Mutating a nanobody against a Gemmatimonadota cytochrome c

The target is cytochrome c from a Gemmatimonadota bacterium, possibly a single domain of it.

Target sequence: MAPIQSVAQEQEEEVPPAIEYRQSVMSAIAANRALLNAVIDDEVPYRNHLLAHAVSLNRLAVLAADIFPAGSGGDASRAKDEIWEDVEEFKAGLTAFQDASSELLESVYTGDLTAIQDAVGSVGSTCGGCHRPFRKPAN

Starting nanobody, numbered sequentially: EVQLVESGGGLVQPGGSLRLSCAASGGTGPIEDMGWFRQAPGKEREFVAAIHLPDGITAYADSVKGRFTISADNSKNTAYLQMNSLKPEDTAVYYCAKIEDVDSYDWGQGTLVTVSS

A model of the two together, with the target as the first chain:
Amino acid sequence: MAPIQSVAQEQEEEVPPAIEYRQSVMSAIAANRALLNAVIDDEVPYRNHLLAHAVSLNRLAVLAADIFPAGSGGDASRAKDEIWEDVEEFKAGLTAFQDASSELLESVYTGDLTAIQDAVGSVGSTCGGCHRPFRKPAN
Amino acid sequence: EVQLVESGGGLVQPGGSLRLSCAASGGTGPIEDMGWFRQAPGKEREFVAAIHLPDGITAYADSVKGRFTISADNSKNTAYLQMNSLKPEDTAVYYCAKIEDVDSYDWGQGTLVTVSS
Repeated sequence: MAPIQSVAQEQEEEVPPAIEYRQSVMSAIAANRALLNAVIDDEVPYRNHLLAHAVSLNRLAVLAADIFPAGSGGDASRAKDEIWEDVEEFKAGLTAFQDASSELLESVYTGDLTAIQDAVGSVGSTCGGCHRPFRKPAN
Repeated sequence: EVQLVESGGGLVQPGGSLRLSCAASGGTGPIEDMGWFRQAPGKEREFVAAIHLPDGITAYADSVKGRFTISADNSKNTAYLQMNSLKPEDTAVYYCAKIEDVDSYDWGQGTLVTVSS
């Protein structure tokens, strides 16, 4: 039987606020992508939401540049130290995500569904391209 | 029913500038997204630029990036397209649009821009 853990020990196991905030931003990005995918795959009938989701993703992509301050790594974080060691490669990954998000918004304004589908795929590729070199495996 | 009235078109030499205006009136609810499209003779209507009015996010077609600037005056329900470094291939009828979503546009009547020597 595991012993009863104190409230203080549970607080020591909590994710630091900066890391928790970053995880929440990444979760919002993932949810936004899921909404986009559900609509473009015709799983739901909300084509009239695409513009809102593209705008939201664009704004979230702007936030992504701010949420990796120095010292916000460590055991509670899935961020690899390479973020703060290989700064130019990391910034290139963020720029690729921001650029793909901008191309998605443009495609939604054009109304070209094929271009929209391609742009959603490109956003997804930038996520993998950054996560593979800079994110630790899940526990 | 929203009504969109474009103005500012005309004849201009290559390298010149024009400023298009699109005044919106008569609709219900706030206008959130406005844009410009164009149609050259014998071609399909194509996207030029758009602006998301609440926070000013813009998008541009590759063919006009760096030369055209979209802006808006929310107090007048008016969008503007500043067109610099105009080229003969920019010759088209320019249409203002209120953009509701990917499949729902309200169109203006168009204003002709001719770029020619």

All structures and binding effects described here are model predictions, not experimental findings.

1. For the I57→W/Y105→G mutant, predicted affinity declined sharply from that of the starting design, the first parent sequence. In the binder, I57 of CDR2 had rested against target R59, and Y105 of CDR3 had hydrogen-bonded to the target backbone at Y109 and G111. The mutant could not be placed reliably, so added bulk and lost hydrogen bonds were both possible causes.

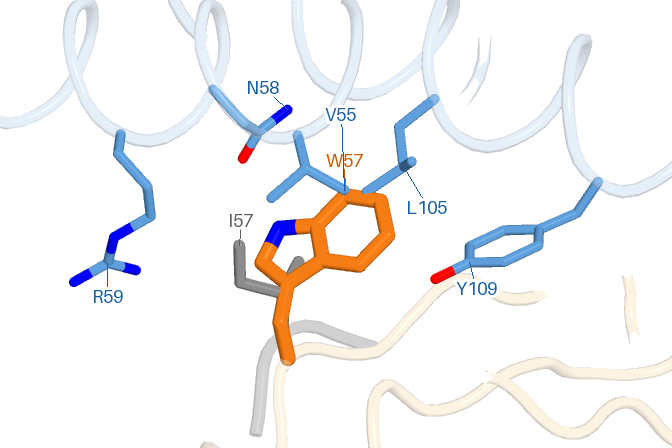
I57→W is overlaid on the earlier pose near target V55, N58 and R59, with the old side chain gray, the new one orange and target residues blue. The close-ups each come from a single predicted structure, whose polar contacts are dashed; a bond that most other predictions lack is treated as absent in the text.

2. Mutant A59→E/Y105→W registered a drop in predicted affinity. Binder A59 had touched target E106 and Y109. Glutamate added a hydrogen bond to target S102 but put negative charge beside E106, whose salt bridge with binder K65 disappeared. W105 lay against target T110 and G111 without tyrosine's backbone bonds. Repulsion and lost bonding plausibly outweighed the gain.

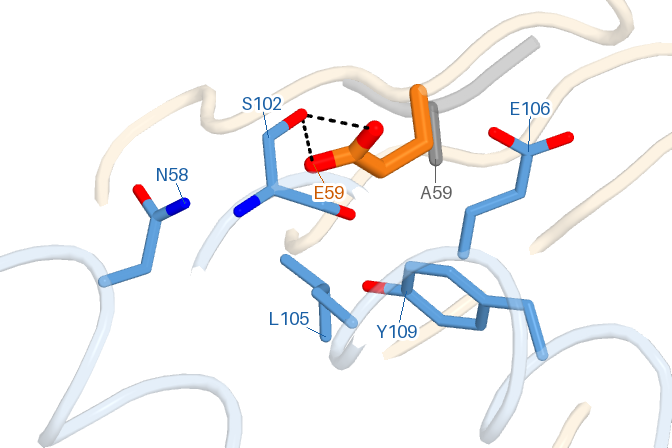
A59→E is shown with target S102, L105, E106 and Y109.

3. The predicted binding outlook for A50→L/H52→Q was strongly negative. These CDR2 positions had contacted target Y109 and V55, respectively, and the mutant had no dependable binding geometry. Leucine may have crowded the tyrosine, or glutamine may have covered the valine less well than a flat ring.

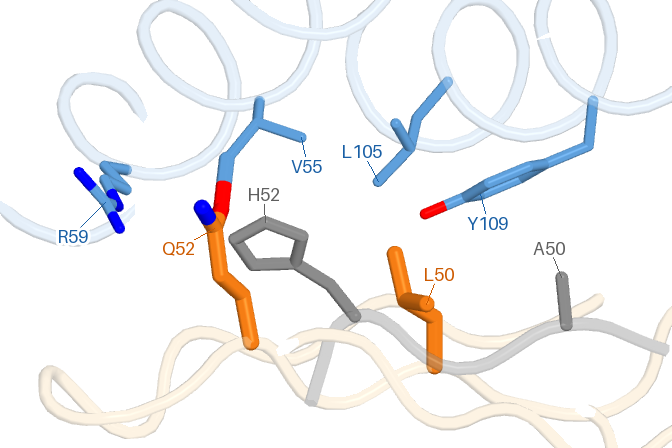
A50→L/H52→Q is shown with target V55, L105 and Y109.

4. The binder was modified through H52→F/V102→W, and its predicted affinity fell steeply. H52 had touched target V55, while V102 of CDR3 had nestled among target L50, G111 and I116. No trustworthy complex emerged. Tryptophan may have been too large for that site, although the loss of histidine's polar ring could also have mattered.

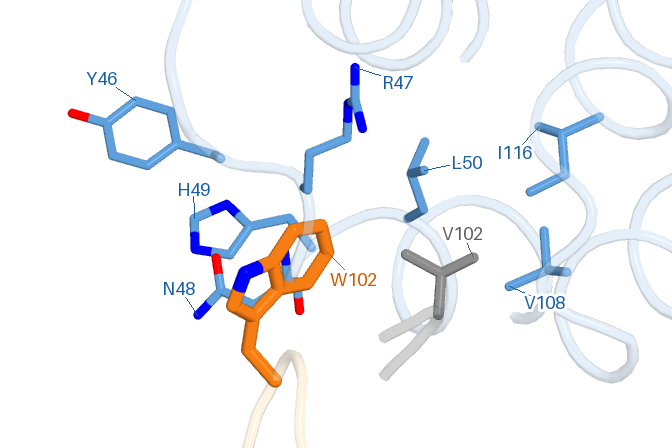
V102→W is overlaid on the earlier pose near target L50, V108 and I116.

5. The D101→T/Y105→R mutant's affinity was predicted to rise above that of the parent sequence. Threonine kept aspartate's contact with target N48 without its charge. Arginine, a long and flexible donor suited to carbonyl oxygens, hydrogen-bonded to the target backbone at V108 and Y109 in place of Y109 and G111. Binder D103 gained a salt bridge with target R47, while binder V102 left target I116. Both mutations entered the parent sequence, their contributions unresolved.

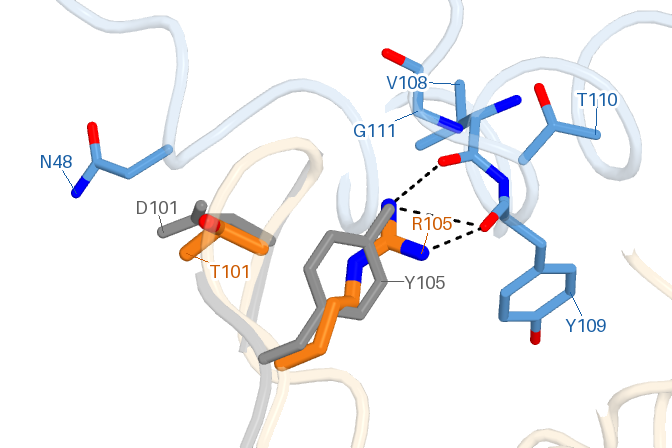
D101→T/Y105→R is shown with target N48, V108 and Y109.

6. D33→N/D55→Y was evaluated for its effect on binding, and the prediction was favorable. In CDR1, asparagine preserved aspartate's contacts with target L51 and Y109, including the hydrogen bond to Y109. In CDR2, tyrosine exchanged a salt bridge with target R59 for packing against both V55 and R59. Neutral side chains may have suited this largely nonpolar surface, since burying a charge is costly. Both mutations were carried forward.

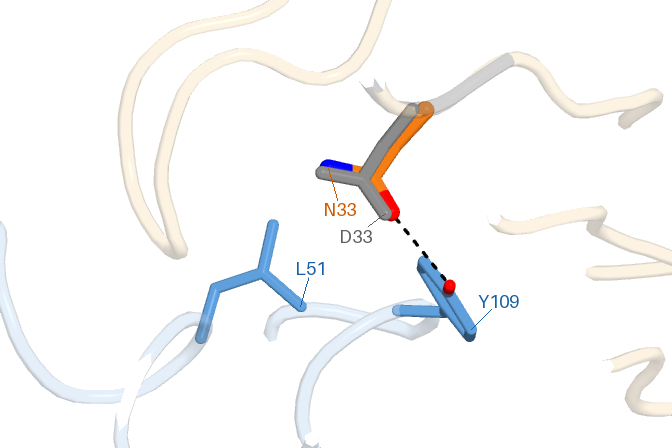
D33→N is shown with target L51 and Y109.

7. For the I99→T/R105→N mutant, predicted affinity declined greatly, and the binder's placement became uncertain. Its I99 had supported target Y109, and its R105 had bonded to the backbone there. Threonine offered less nonpolar surface and asparagine less reach, so either could have loosened the hold of CDR3.

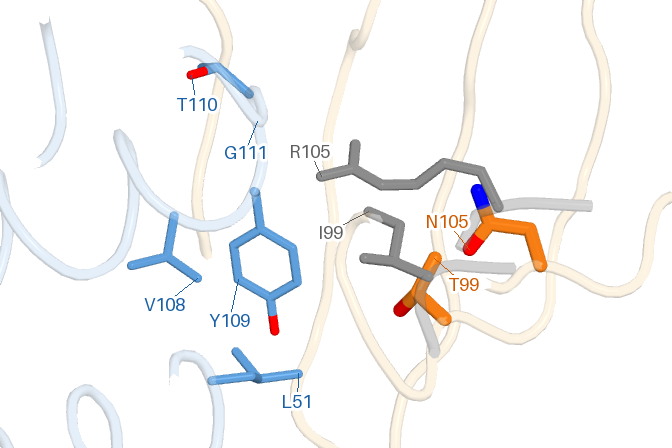
I99→T/R105→N is shown with target L51, V108 and Y109.

8. Mutant N33→Q/D103→Y registered a large drop in predicted affinity. Glutamine, one methylene longer than asparagine, still touched target L51 but lost both packing and hydrogen bonding to Y109. Binder Y103 leaned on target R47 without aspartate's salt bridge. Binder F47, I57 and V102 also lost contact with target E106, L105 and R47, respectively, suggesting a wider disturbance.

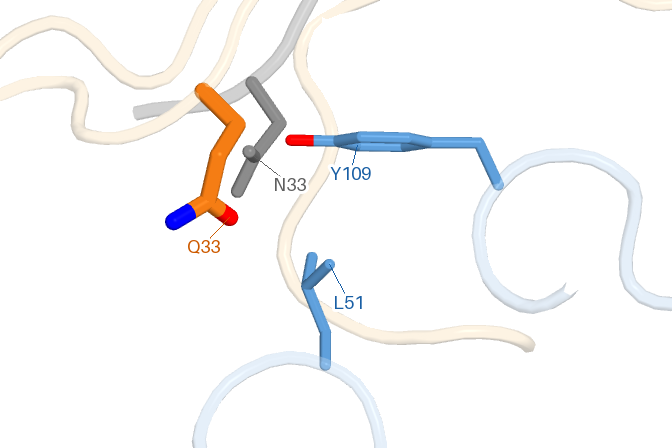
N33→Q is shown with target L51 and Y109.

9. The predicted binding outlook for P54→V/I57→M was positive. Methionine kept isoleucine's contacts with target N58, R59 and L105 and also reached V55, as its flexible, unbranched chain might allow. Binder residue 54 had no persistent target contact before or after, though removing proline could have altered CDR2 indirectly. Binder F47 lost contact with target E106. The pair joined the parent sequence.

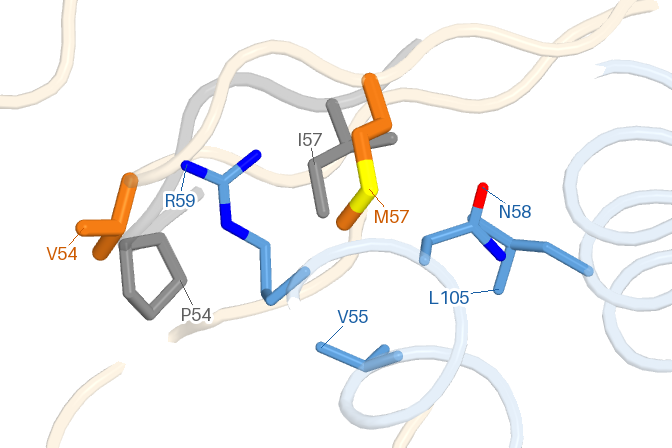
P54→V/I57→M is shown with target V55, N58, R59 and L105.

10. The binder was modified through H52→F/T101→V, and its predicted affinity fell far below the parent's. Both mutations removed polar atoms, beside target V55 and N48 respectively, and no reliable complex was obtained. The recurrence of this result with H52→F suggested that histidine mattered, although the mutation was not tested alone.

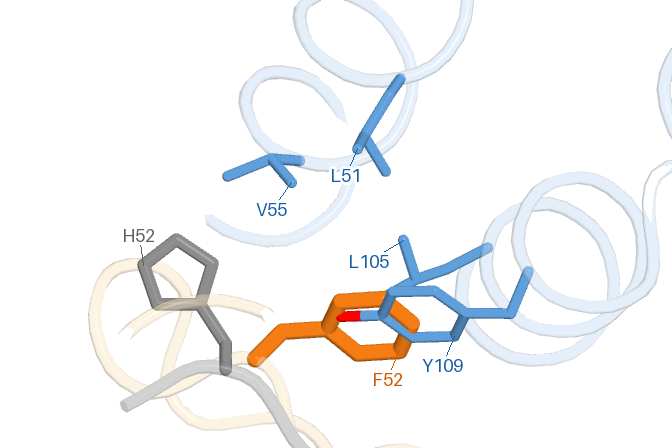
H52→F is overlaid on the earlier pose near target L51, V55 and Y109.

11. The N33→H/R105→F mutant's affinity was predicted to sink below that of the parent sequence. Histidine retained the contacts with target L51 and Y109, hydrogen bond included. Phenylalanine, which has no side-chain donor, only grazed Y109. Losing arginine's backbone bonds seemed the likelier cause, despite a restored salt bridge between binder K65 and target E106.

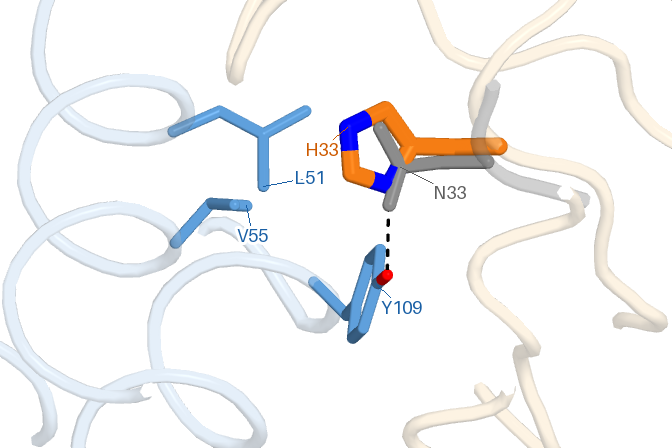
N33→H is shown with target L51, V55 and Y109.

12. T101→D/R105→Y, which restored two starting residues, was evaluated, and the prediction was unfavorable. Aspartate extended its contacts from target N48 through L51 and hydrogen-bonded to the backbone of L50 and L51. Tyrosine, however, merely brushed target Y109 and G111 without recovering its original bonds, and binder V102 lost target V108 and G111. Gains on one side of CDR3 apparently failed to repay losses on the other.

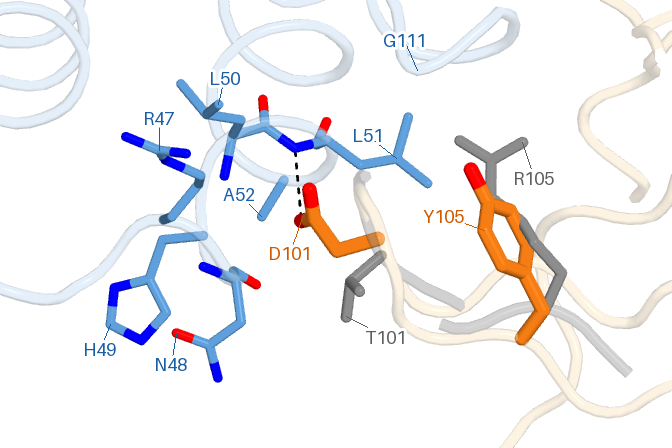
T101→D/R105→Y is shown with target N48, L50, L51 and G111.

13. For the Y55→W/R105→D mutant, predicted affinity declined sharply. Tryptophan kept tyrosine's contact with target R59 but lost V55. Aspartate, short and unable to donate to backbone carbonyls, made no lasting contact where arginine had bonded. Binder V102 also exchanged target V108 for L113, so both loops may have fitted less well.

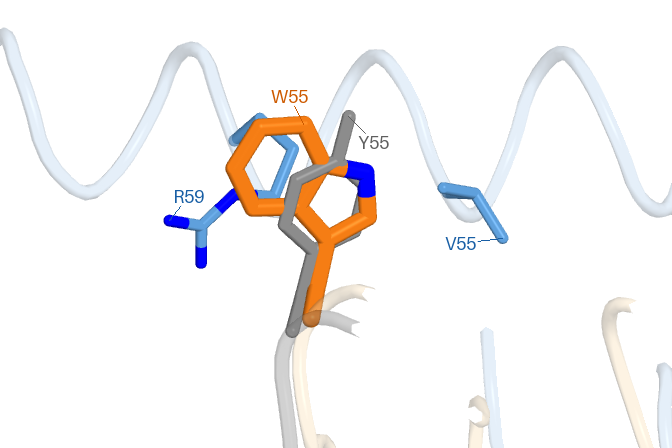
Y55→W is shown with target V55 and R59.

14. Mutant E100→D/R105→N registered a steep drop in predicted affinity. Binder residue 100 only skimmed target L51 in either form. Asparagine formed no stable contact in place of arginine's backbone bonds, and binder V102 lost target V108. This suggested that a donor at position 105 also needed sufficient length.

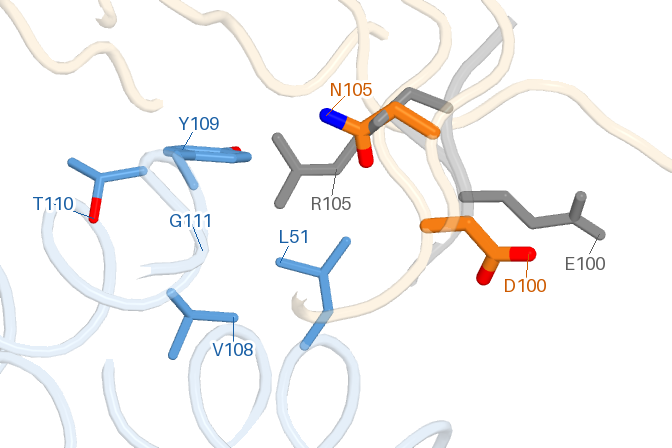
E100→D/R105→N is shown with target L51, V108 and Y109.

15. The predicted binding outlook for N33→H/Y55→E was negative. Histidine again preserved the contacts with target L51 and Y109. Glutamate formed a salt bridge with target R59 but gave up tyrosine's packing on V55 and R59. As with the original aspartate, charge pairing seemed less useful than covering this surface, although histidine might have shared the cost.

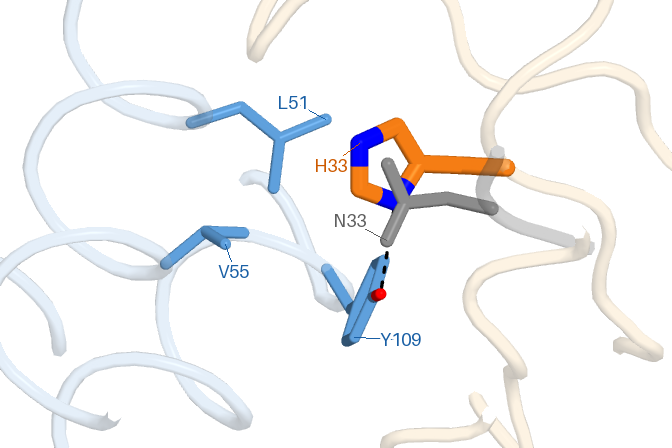
N33→H is shown with target L51, V55 and Y109.

16. The binder was modified through Y55→F/R105→Y, and its predicted affinity fell markedly. Phenylalanine still lay against target V55 and R59, whereas Y105 made only glancing contact from target V108 to G111. The missing backbone bonds offered the clearest explanation, but a role for the hydroxyl of binder Y55 could not be excluded.

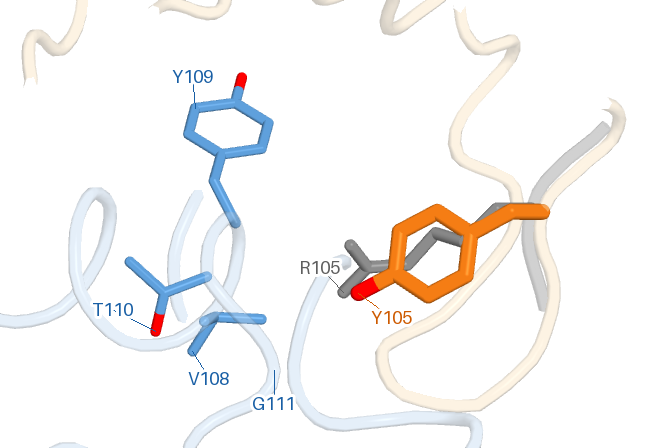
R105→Y is shown with target V108, Y109, T110 and G111.

17. The Y55→E/M57→S mutant's affinity was predicted to sink far below that of the parent sequence. Tyrosine and methionine had together covered target V55, N58, R59 and L105. Their polar replacements scarcely reached these residues, and glutamate formed no salt bridge this time. CDR2 had probably lost much of its useful packing.

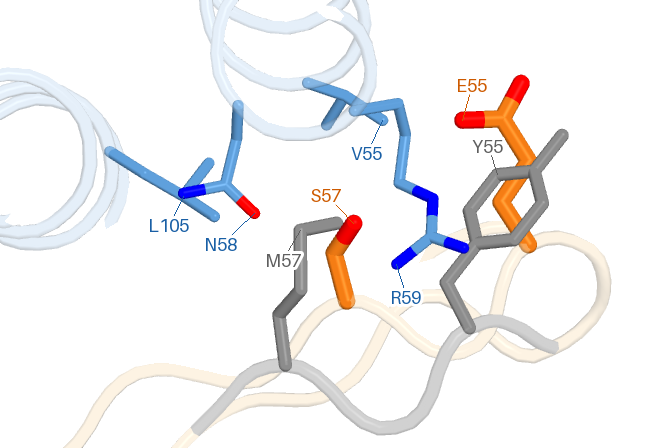
Y55→E/M57→S is shown with target V55, N58, R59 and L105.

18. A59→K/V102→L was evaluated, and the prediction was strongly unfavorable. Lysine kept alanine's contacts, formed a salt bridge with target E106 and hydrogen-bonded to target S102. Binder D62 also ceased to lie near the like-charged E106. Leucine, however, lost valine's contacts with target R47, L50 and V108, touching only G111 and I116. Poorer fit there, or crowding by lysine, may have outweighed the improved electrostatics.

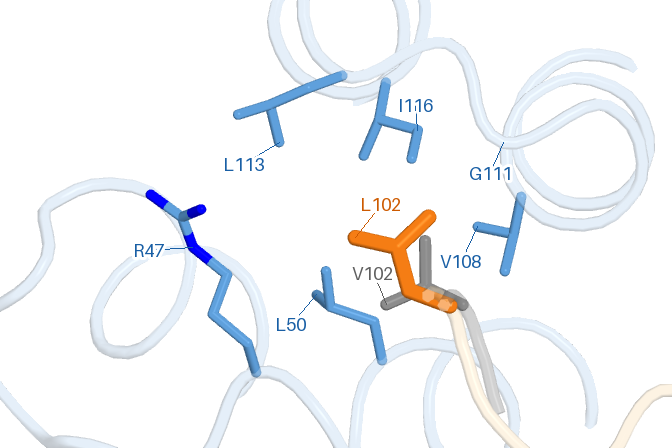
V102→L is shown with target R47, L50, V108, G111 and I116.

The best design overall was mutant 9, which carried D33→N/P54→V/D55→Y/I57→M/D101→T/Y105→R. Its interface was modelled with confidence, and it was predicted to bind far better than the starting design.

Final sequence: EVQLVESGGGLVQPGGSLRLSCAASGGTGPIENMGWFRQAPGKEREFVAAIHLVYGMTAYADSVKGRFTISADNSKNTAYLQMNSLKPEDTAVYYCAKIETVDSRDWGQGTLVTVSS

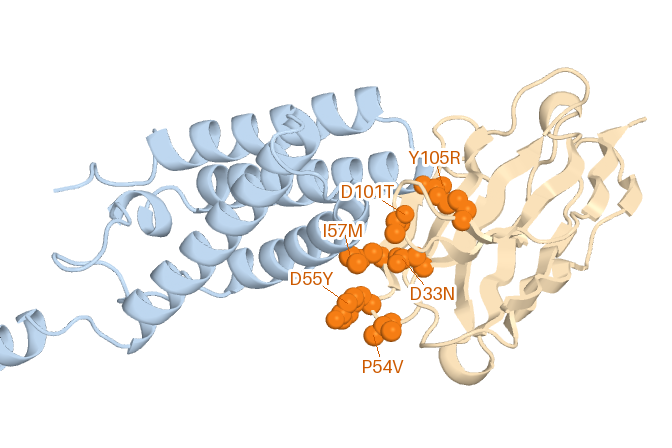
The final complex is shown with the target pale blue, the binder pale orange and side chains that differ from the start as orange spheres.

The predictions favored a binder built around target Y109, which was surrounded by binder N33, F47, A50, A59 and I99. Position 33 appeared to need a compact side chain that could hydrogen-bond to that tyrosine, preferably neutral asparagine. At binder position 105 they favored a long donor, arginine, reaching the target backbone at V108 and Y109. Over the target's V55, N58, R59 and L105 they favored packing by binder H52, Y55 and M57. Compact T101 suited target N48, and V102 suited the site formed by target R47, L50, V108 and G111.

Because mutations came in pairs, these preferences remained inferences. The predictions argued against enlarging binder positions 50, 59 and 102, replacing H52 or R105, and putting an acid at position 55 merely to pair with target R59. New salt bridges and hydrogen bonds brought no predicted benefit when they came with a loss of close packing or of the backbone bonds beside target Y109.